Side-chain edits in a minibinder against a Eubacteriales heme-binding protein

The surface covered by the binder ran along a helix near the N-terminus of the target, a heme-binding protein from Eubacteriales, and onto neighbouring loops and a strand. The 93-residue binder faced it with its second and third helices. All structures and outcomes described here were computed from models of the interface, not measured.

Target sequence: MDEQLICRAVEQAVREAGMAVMTLEKAKRLIDKVEKKAEEMGVRAIIAVANTAARPVAVHCMDNAYIASFDIALNKAYTSAGLKMSTAKLSELAGPGQPLYGIQHTNEGKIVIFGGGEVLKINGKIAGALGVSGGTLEQDTFLAAYGKEVFEQGV

Starting binder sequence: SIKGHLKAIQKRGNKQLKKLLKKLKKAGFTKKELKLVKRLAKKWQKDHLAETKARFEAIEDNGGSAEDIADEAAAALNIVDFAYSFMEELLLN

Here is the predicted structure of the unmutated complex.
Amino acid sequence: MDEQLICRAVEQAVREAGMAVMTLEKAKRLIDKVEKKAEEMGVRAIIAVANTAARPVAVHCMDNAYIASFDIALNKAYTSAGLKMSTAKLSELAGPGQPLYGIQHTNEGKIVIFGGGEVLKINGKIAGALGVSGGTLEQDTFLAAYGKEVFEQGV
Amino acid sequence: SIKGHLKAIQKRGNKQLKKLLKKLKKAGFTKKELKLVKRLAKKWQKDHLAETKARFEAIEDNGGSAEDIADEAAAALNIVDFAYSFMEELLLN
């Protein structure tokens, strides 16, 4: 590979790395897409995006979403960012007789052991997490997986 | 601490660069090509650390907390990981 191509590749890589970090703009675009899907499904959700430090970047509360869904959505994003797995996957590990039984009582009770939290990746690296709460367990799980899919496709 | 965060970011970059150079060597990059990649990546890391330090200082000057600094440090580490992931992809196709 000639030297000019190497220089361009390195310059492009570092430029794209700066653009790949979870920003407020990216979080808002992601949340808008998840909201639209929730509306199509008749779900009133609270949708939270966290960065790699598990801190909230943006939270949208759809009108008439359950008040309890606010903390739950935030905690789903917190859980997925902090444990680097979906909350649905964590639920498989946290049941009676499983290795992480009781984990929901740690971290001041913020660990959520049911679906609706997802890890968000760019090029195989974690960029943040998404939490969705407001529908049934199945609806929240689907919406979080949908959000993960659209985020990882470049939205 | 700011010094501790900067040291962690530098250590992460050095580790990722070593890993990248090993992969490029295995893929048939010459000594001259490896030296160029190393030089470009080290220059970028130095600039990234300086920019990150300036952002930490701005956060403190504006009354930011230790948690605000830690959030910025996590973002700076994330940038390092993405930079080396994209370098690998673009250099190896």
């Amino acid at each position: 590979m000639d030297e000019q191509l190497i220089c361009r590749a390195v310059e492009q890589a570092v430029r794209e790395a700066g653009m790949a970090v979870m920003t407020l703009e990216k979080a808002k675009r992601l949340i808008d897409k998840v909201e639209k899907k929730a509306e199509e499904m008749g779900v009133r959700a609270i949708i939270a995006v966290a960065n790699t430090a598990a801190r909230p970047v943006a939270v949208h509360c759809m009108d008439n979403a359950y008040i309890a869904s606010f903390d739950i959505a935030l905690n789903k994003a917190y859980t997925s960012a902090g444990l680097k797995m979906s909350t649905a996957k964590l639920s498989e590990l946290a049941g009676p007789g499983q290795p992480l039984y009781g984990i929901q009582h740690t971290n001041e009770g913020k660990i959520v052991i049911f679906g609706g939290g997802e890890v968000l990746k760019i090029n195989g690296k974690i960029a943040g997490a998404l939490g969705v709460s407001g529908g049934t367990l199945e609806q929240d799980t689907f919406l979080a997986a949908y959000g993960k899919e659209v985020f990882e496709q470049g939205v | 601490s700011i010094k501790g965060h900067l040291k962690a970011i530098q250590k992460r970059g050095n580790k990722q660069l070593k890993k990248l150079l090993k992969k490029l060597k295995k893929a048939g990059f010459t000594k001259k090509e490896l030296k160029l990649v190393k030089r470009l990546a080290k220059k970028w890391q130095k600039d990234h650390l300086a920019e990150t330090k300036a952002r930490f200082e701005a956060i403190e000057d504006n009354g930011g907390s230790a948690e605000d600094i830690a959030d910025e440090a996590a973002a700076a580490l994330n940038i390092v990981d993405f930079a080396y992931s994209f370098m690998e992809e673009l250099l190896l196709n």

The target helix offered a largely nonpolar face, including Ile6, Ala9, Val10, Ala13, Val14 and Ala17. Beyond it lay the target's Asn51 to Arg55 loop and a segment bearing Asn123, Lys125 and Ile126. Each variant was built on, and compared with, the working design, the best one up to that point.

1. The edit E33Q removed the charge from Glu33 in binder helix 2, which hydrogen-bonded to the backbone of target Met1 and lay against Ile6. It was evaluated as inconsequential for predicted binding and was not kept. Glutamine made the same contacts, suggesting that they did not require a charge.

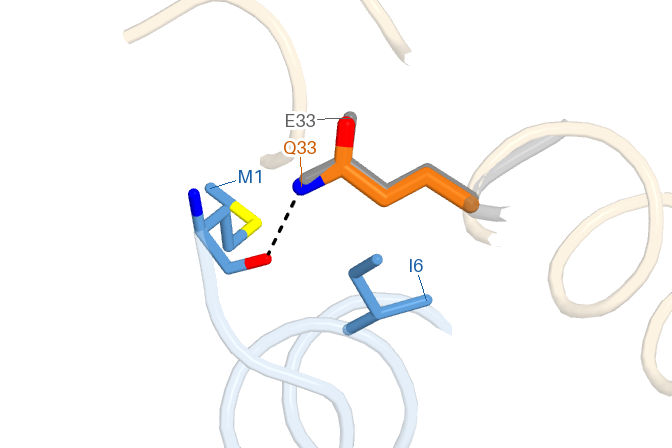
E33Q beside target Met1 and Ile6, with the old side chain gray, the new one orange and target residues blue. The close-ups each come from a single predicted structure, whose polar contacts are dashed; the text goes by what most predictions agree on, which may be fewer bonds.

2. L90N placed an amide in binder helix 3, where Leu90 had rested on target Ala9, Gln12 and Ala13. The complex was predicted to form about as readily, and the working design was unchanged. Asparagine touched Ala9 and hydrogen-bonded to its backbone, perhaps offsetting the lost nonpolar contact.

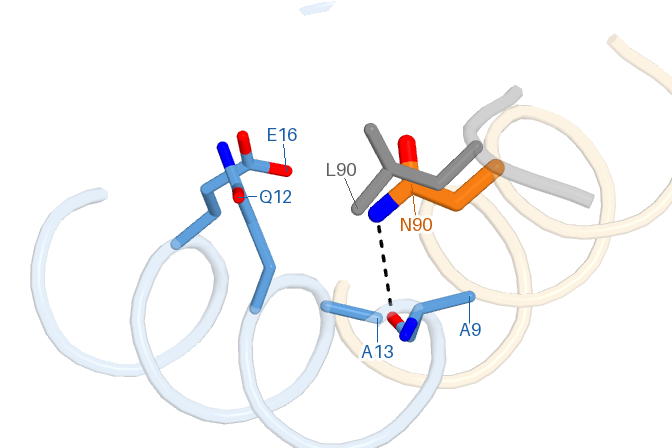
L90N with target Ala9, Gln12, Ala13 and Glu16.

3. F82M replaced a ring in binder helix 3 that contacted target Ala17, Ala20, Ile122, Lys125 and Ala127. The edit left the binder neither more nor less potent in the model and was set aside. Methionine still reached Ala17, Ala20 and Lys125, so the contacts with Ile122 and Ala127 appeared dispensable.

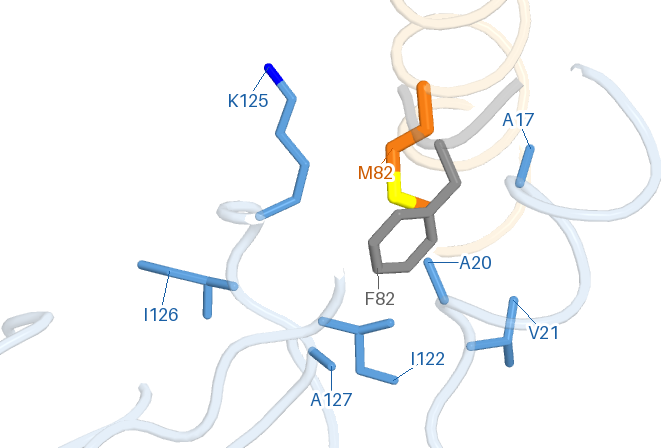
F82M among target residues including Ala17, Ala20, Ile122, Lys125 and Ala127.

4. A75G removed the methyl group of Ala75 in binder helix 3, which had no consistent contact with the target. The computed interaction was essentially unaffected, and alanine stayed. Glycine only grazed target Val21; there had probably been little at the interface to lose.

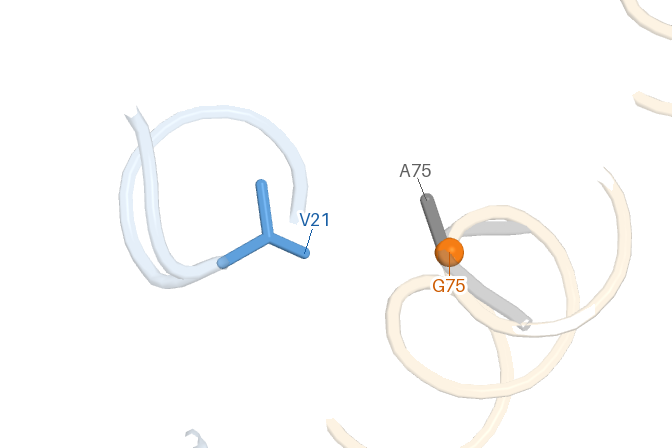
A75G near target Val21.

5. F82S exchanged the binder's Phe82, spread between target Ala17 and Ala127, for a small polar residue. Predicted binding moved in neither direction, and the edit was not adopted. Serine touched only Ala17, and binder Asn78 lost its hydrogen bond to the backbone of target Ile126. The contacts did not explain why such losses cost so little.

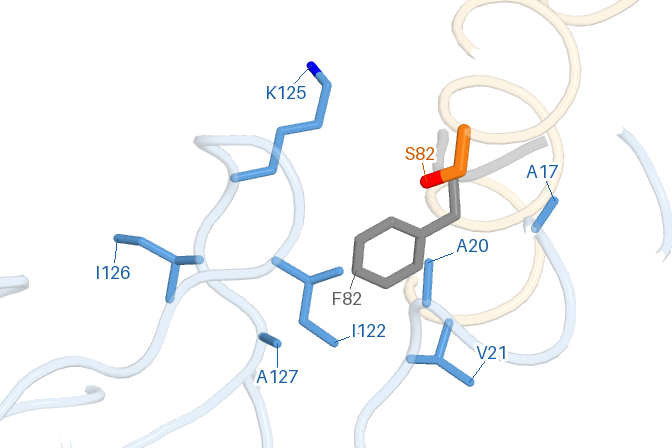
F82S among target residues including Ala17, Ala20, Ile122, Lys125 and Ala127.

6. D71A, I79V, S85D and L90N were made together in binder helix 3. Asp71 had hydrogen-bonded to target Asn51 and touched Arg55, while Ile79 had met Val21. Ser85 had hydrogen-bonded to Asn123 and touched Lys125, and Leu90 had covered Ala9, Gln12 and Ala13. With these edits, predicted affinity rose, and the variant became the working design.

Ala71 still touched target Arg55, Val79 brushed Ala17 and Val21, Asp85 formed a salt bridge with Lys125, and Asn90 bonded to the Ala9 backbone. The new charge pair was a plausible contributor, but no single edit could be credited, and L90N alone had been neutral.

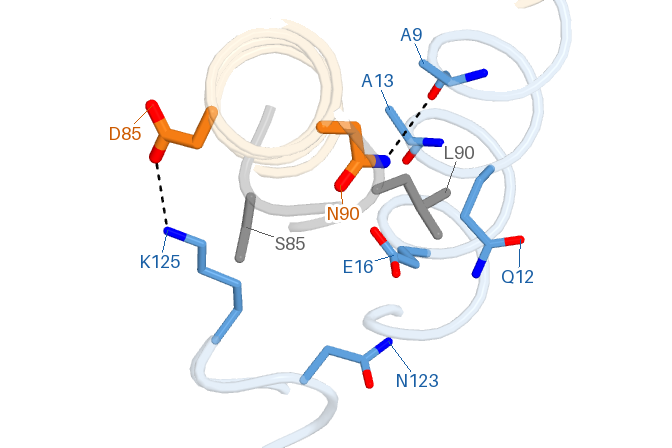
L90N and S85D with target Ala9, Gln12, Ala13, Glu16, Asn123 and Lys125.

7. M87Y enlarged Met87 in binder helix 3, which lay against target Val10 and Ala13. The edit was evaluated as detrimental to predicted binding and was rejected. Tyrosine kept those contacts and reached Val14, while a salt bridge between binder Lys32 and target Glu3 disappeared. A rigid ring with a polar tip may have suited this nonpolar patch less well than flexible methionine.

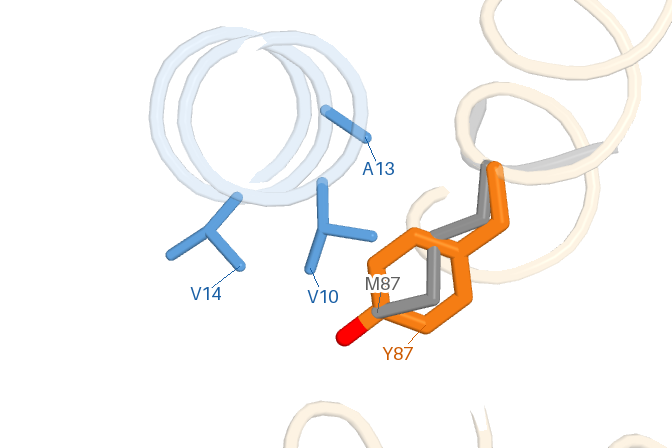
M87Y with target Val10, Ala13 and Val14.

8. F82Y added a hydroxyl to the binder's Phe82, which now contacted target Ala17, Ala20 and Lys125. The complex was predicted to form more readily, and the edit joined the working design. Tyrosine preserved the ring's contacts and hydrogen-bonded to the backbone of Ile126, which may have contributed. The bridge from binder Lys32 to target Glu3 vanished here too, making it a doubtful explanation for the previous result.

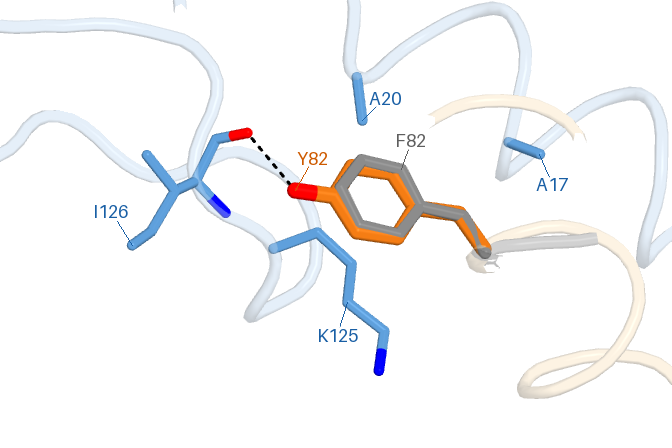
F82Y with target Ala17, Ala20, Lys125 and Ile126.

9. E33D shortened the binder's Glu33, still bonded to the backbone of target Met1 and touching Ile6. It left the binder about equally potent in the model and was not retained. Aspartate kept both interactions, so the position seemed tolerant of a change in length as well as charge.

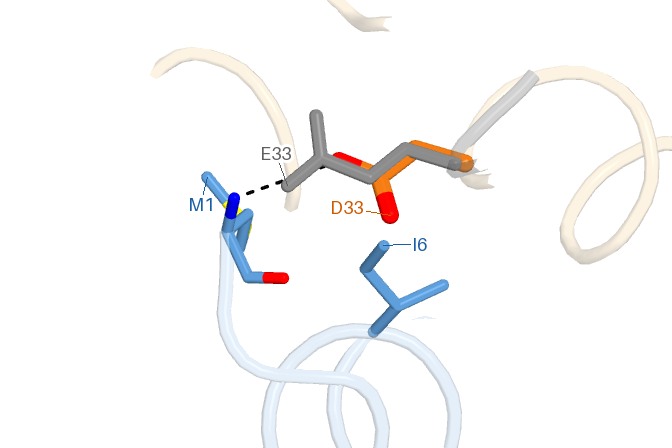
E33D with target Met1 and Ile6.

10. D85V put a branched nonpolar residue in place of the binder's Asp85, the salt-bridge partner of target Lys125. The computed interaction suffered greatly, and aspartate was retained. Valine made no lasting target contact, and the binder shifted. Binder Asp68 lost its salt bridge to target Arg55, and binder Phe86 left Asn123 and Lys125. A polar residue here, whether the original serine or aspartate, probably helped hold the binder in place.

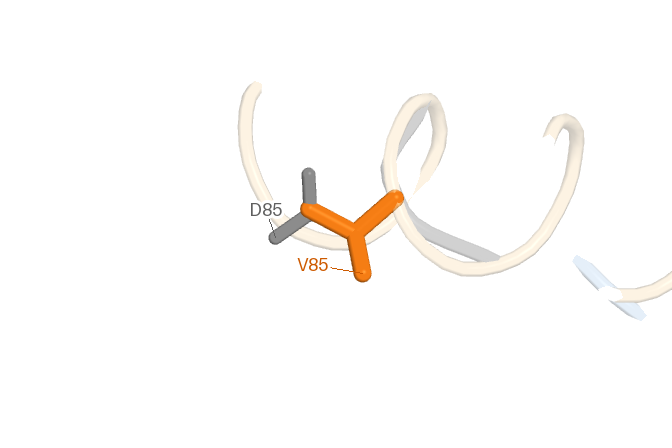
D85V, with the old binder laid onto the new pose and no target residue near enough to be drawn.

11. Y82N replaced the binder's Tyr82, which touched target Ala17, Ala20 and Lys125 and bonded to the Ile126 backbone. Predicted binding showed no clear movement, and tyrosine stayed. Asparagine contacted only Ala17 and Lys125 and lacked the backbone bond. That bond was therefore not a sufficient account of the position's preferences.

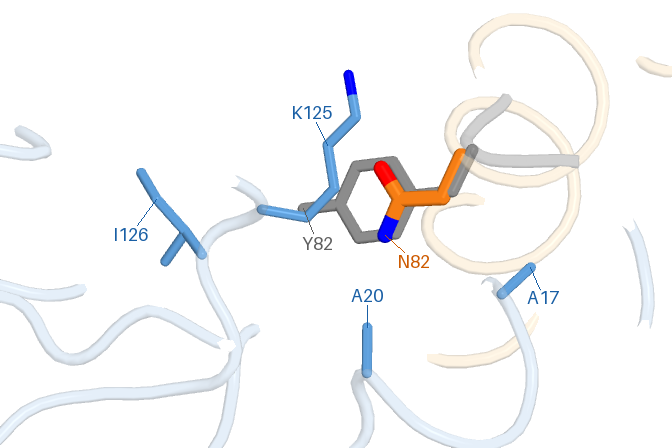
Y82N with target Ala17, Ala20, Lys125 and Ile126.

12. R39E reversed the charge of Arg39 in binder helix 2, a residue without a stable target contact. Predicted affinity held, and the edit was not carried forward. Glutamate found no steady partner either, so the charge probably mattered little to the interface.

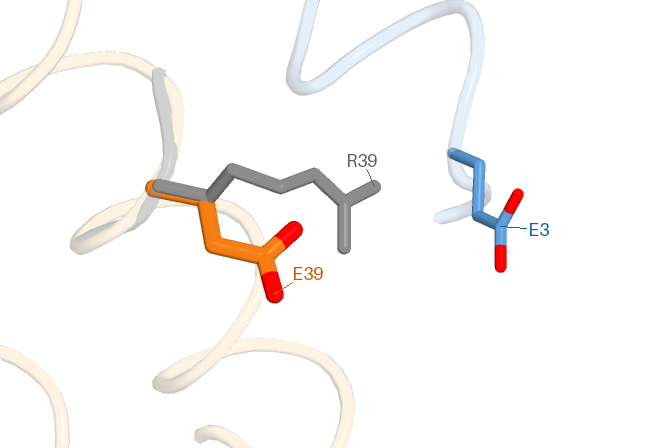
R39E with target Glu3.

13. L91V shortened Leu91, near the end of binder helix 3, which rested on target Ile6 and Ala9. The edit was evaluated as inconsequential for predicted binding, and leucine remained. Valine only skimmed Met1, Ala9 and Val10, while binder Asn90 gained a hydrogen bond to target Glu16. Close packing at this edge seemed optional.

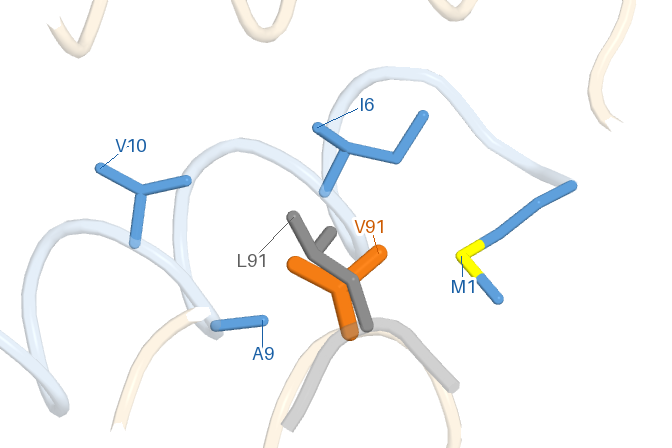
L91V with target Met1, Ile6, Ala9 and Val10.

14. F86Q substituted an amide for Phe86 in binder helix 3, whose ring touched target Ala13, Glu16, Ala17, Asn123 and Lys125. The complex was predicted to form far less readily, and the edit was discarded. Glutamine retained only Ala13. The broad ring had probably been needed to span the gap between the target helix and the Asn123 to Lys125 segment.

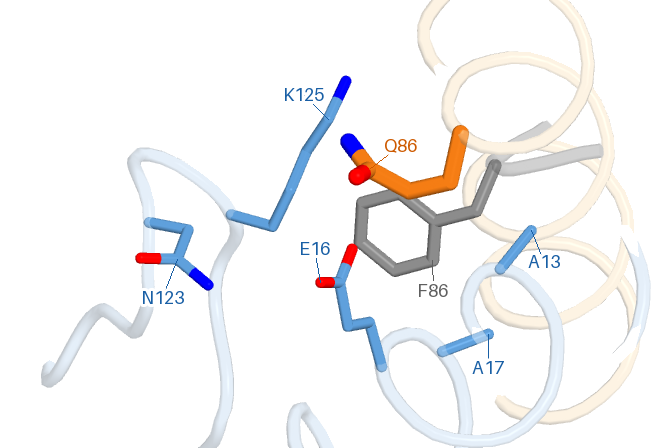
F86Q with target Ala13, Glu16, Ala17, Asn123 and Lys125.

15. A75I introduced a larger, branched side chain at the binder's Ala75, which still lacked a consistent target contact. It rendered the binder far more potent in the model and entered the working design. Isoleucine settled against target Asn51 and Ala53. It apparently filled space beside this loop that neither alanine nor glycine could reach, burying additional nonpolar surface.

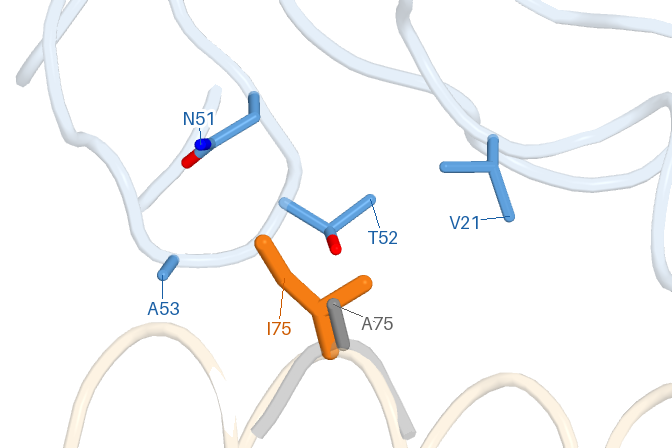
A75I with target Val21, Asn51, Thr52 and Ala53.

16. Y82L exchanged the binder's Tyr82 for an aliphatic residue; the tyrosine touched target Ala17, Ala20, Lys125 and Ile126 and bonded to the Ile126 backbone. The computed interaction suffered, and the edit was dropped. Leucine kept only Ala17 and Lys125, and binder Ile75 lost touch with target Asn51, although binder Glu89 gained a salt bridge to Lys125. Asparagine had kept the same contacts without penalty before Ile75 was present, so the disturbance at Ile75 may have mattered more than the missing bond.

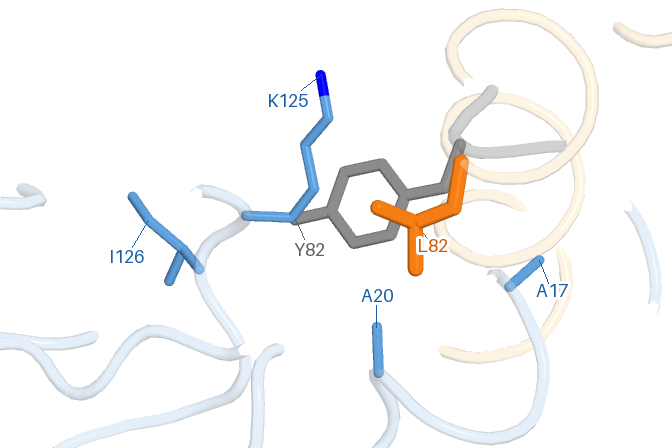
Y82L with target Ala17, Ala20, Lys125 and Ile126.

17. L36Y placed a ring at Leu36 in binder helix 2, which lay against target Glu3 and Ile6. Predicted binding went neither up nor down, and leucine was kept. Tyrosine touched the same residues, suggesting room for extra bulk but little to gain from it.

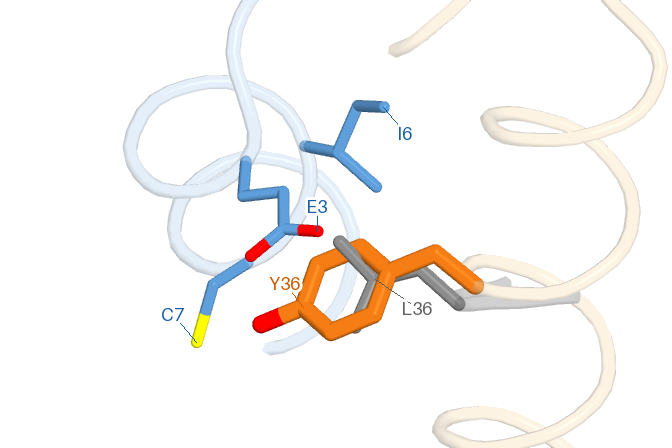
L36Y with target Glu3, Ile6 and Cys7.

18. W44E in binder helix 2 was combined with A71L, Y82L and E89Y in helix 3. Trp44 had contacted target Val14, Ala71 had met Arg55, and Glu89 had grazed Lys125. Tyr82 had extended from Ala17 and Ala20 to Lys125 and Ile126. With these edits, predicted affinity fell steeply, and the variant was rejected.

Glu44 and Leu71 kept the old partners, Leu82 touched only target Ala17 and Lys125, and Tyr89 made no sustained contact. Binder Ile75 lost Asn51 and Ala53, and binder Asp68 lost its bridge to Arg55. This loosening from the target loop may explain the fall. Y82L had been unfavourable alone, but the shares of the other edits could not be separated.

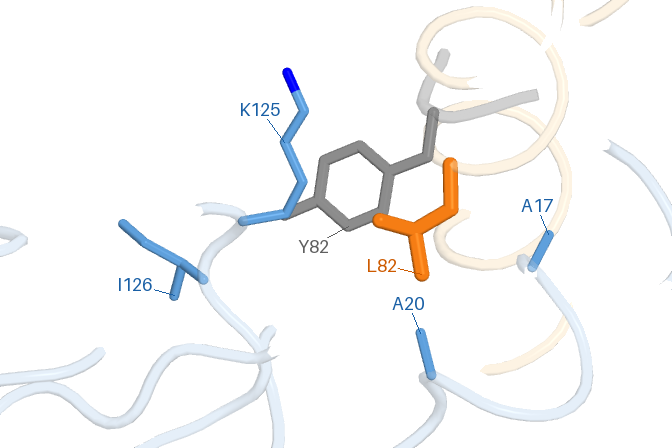
Y82L with target Ala17, Ala20, Lys125 and Ile126.

The best design overall was variant 15, carrying D71A, A75I, I79V, F82Y, S85D and L90N. It was predicted to bind far better than the starting design, and its interface was modelled with confidence.

Final binder sequence: SIKGHLKAIQKRGNKQLKKLLKKLKKAGFTKKELKLVKRLAKKWQKDHLAETKARFEAIEDNGGSAEDIAAEAAIALNVVDYAYDFMEENLLN

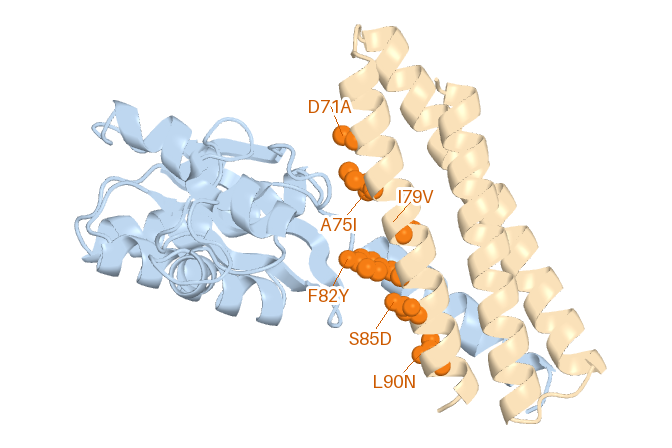
The whole final complex, with the target pale blue, the binder pale orange and side chains that differ from the start as orange spheres.

For this target, the predictions favoured an interface carried chiefly by binder helix 3. They called for a sizeable nonpolar residue such as isoleucine at binder position 75, against target Asn51 and Ala53, an aspartate at 85 facing Lys125, and a phenylalanine at 86 spanning from the target helix to Asn123 and Lys125. Tyrosine was preferred to phenylalanine or leucine at binder position 82, although small polar residues were tolerated there in earlier designs. Methionine was preferred to tyrosine at 87, over target Val10 and Ala13.

Binder positions 33, 36, 39, 90 and 91 accepted the substitutions tried with little predicted effect. The predictions argued against valine at 85, glutamine at 86, and changes that drew binder Ile75 or Asp68 away from the target's Asn51 to Arg55 loop.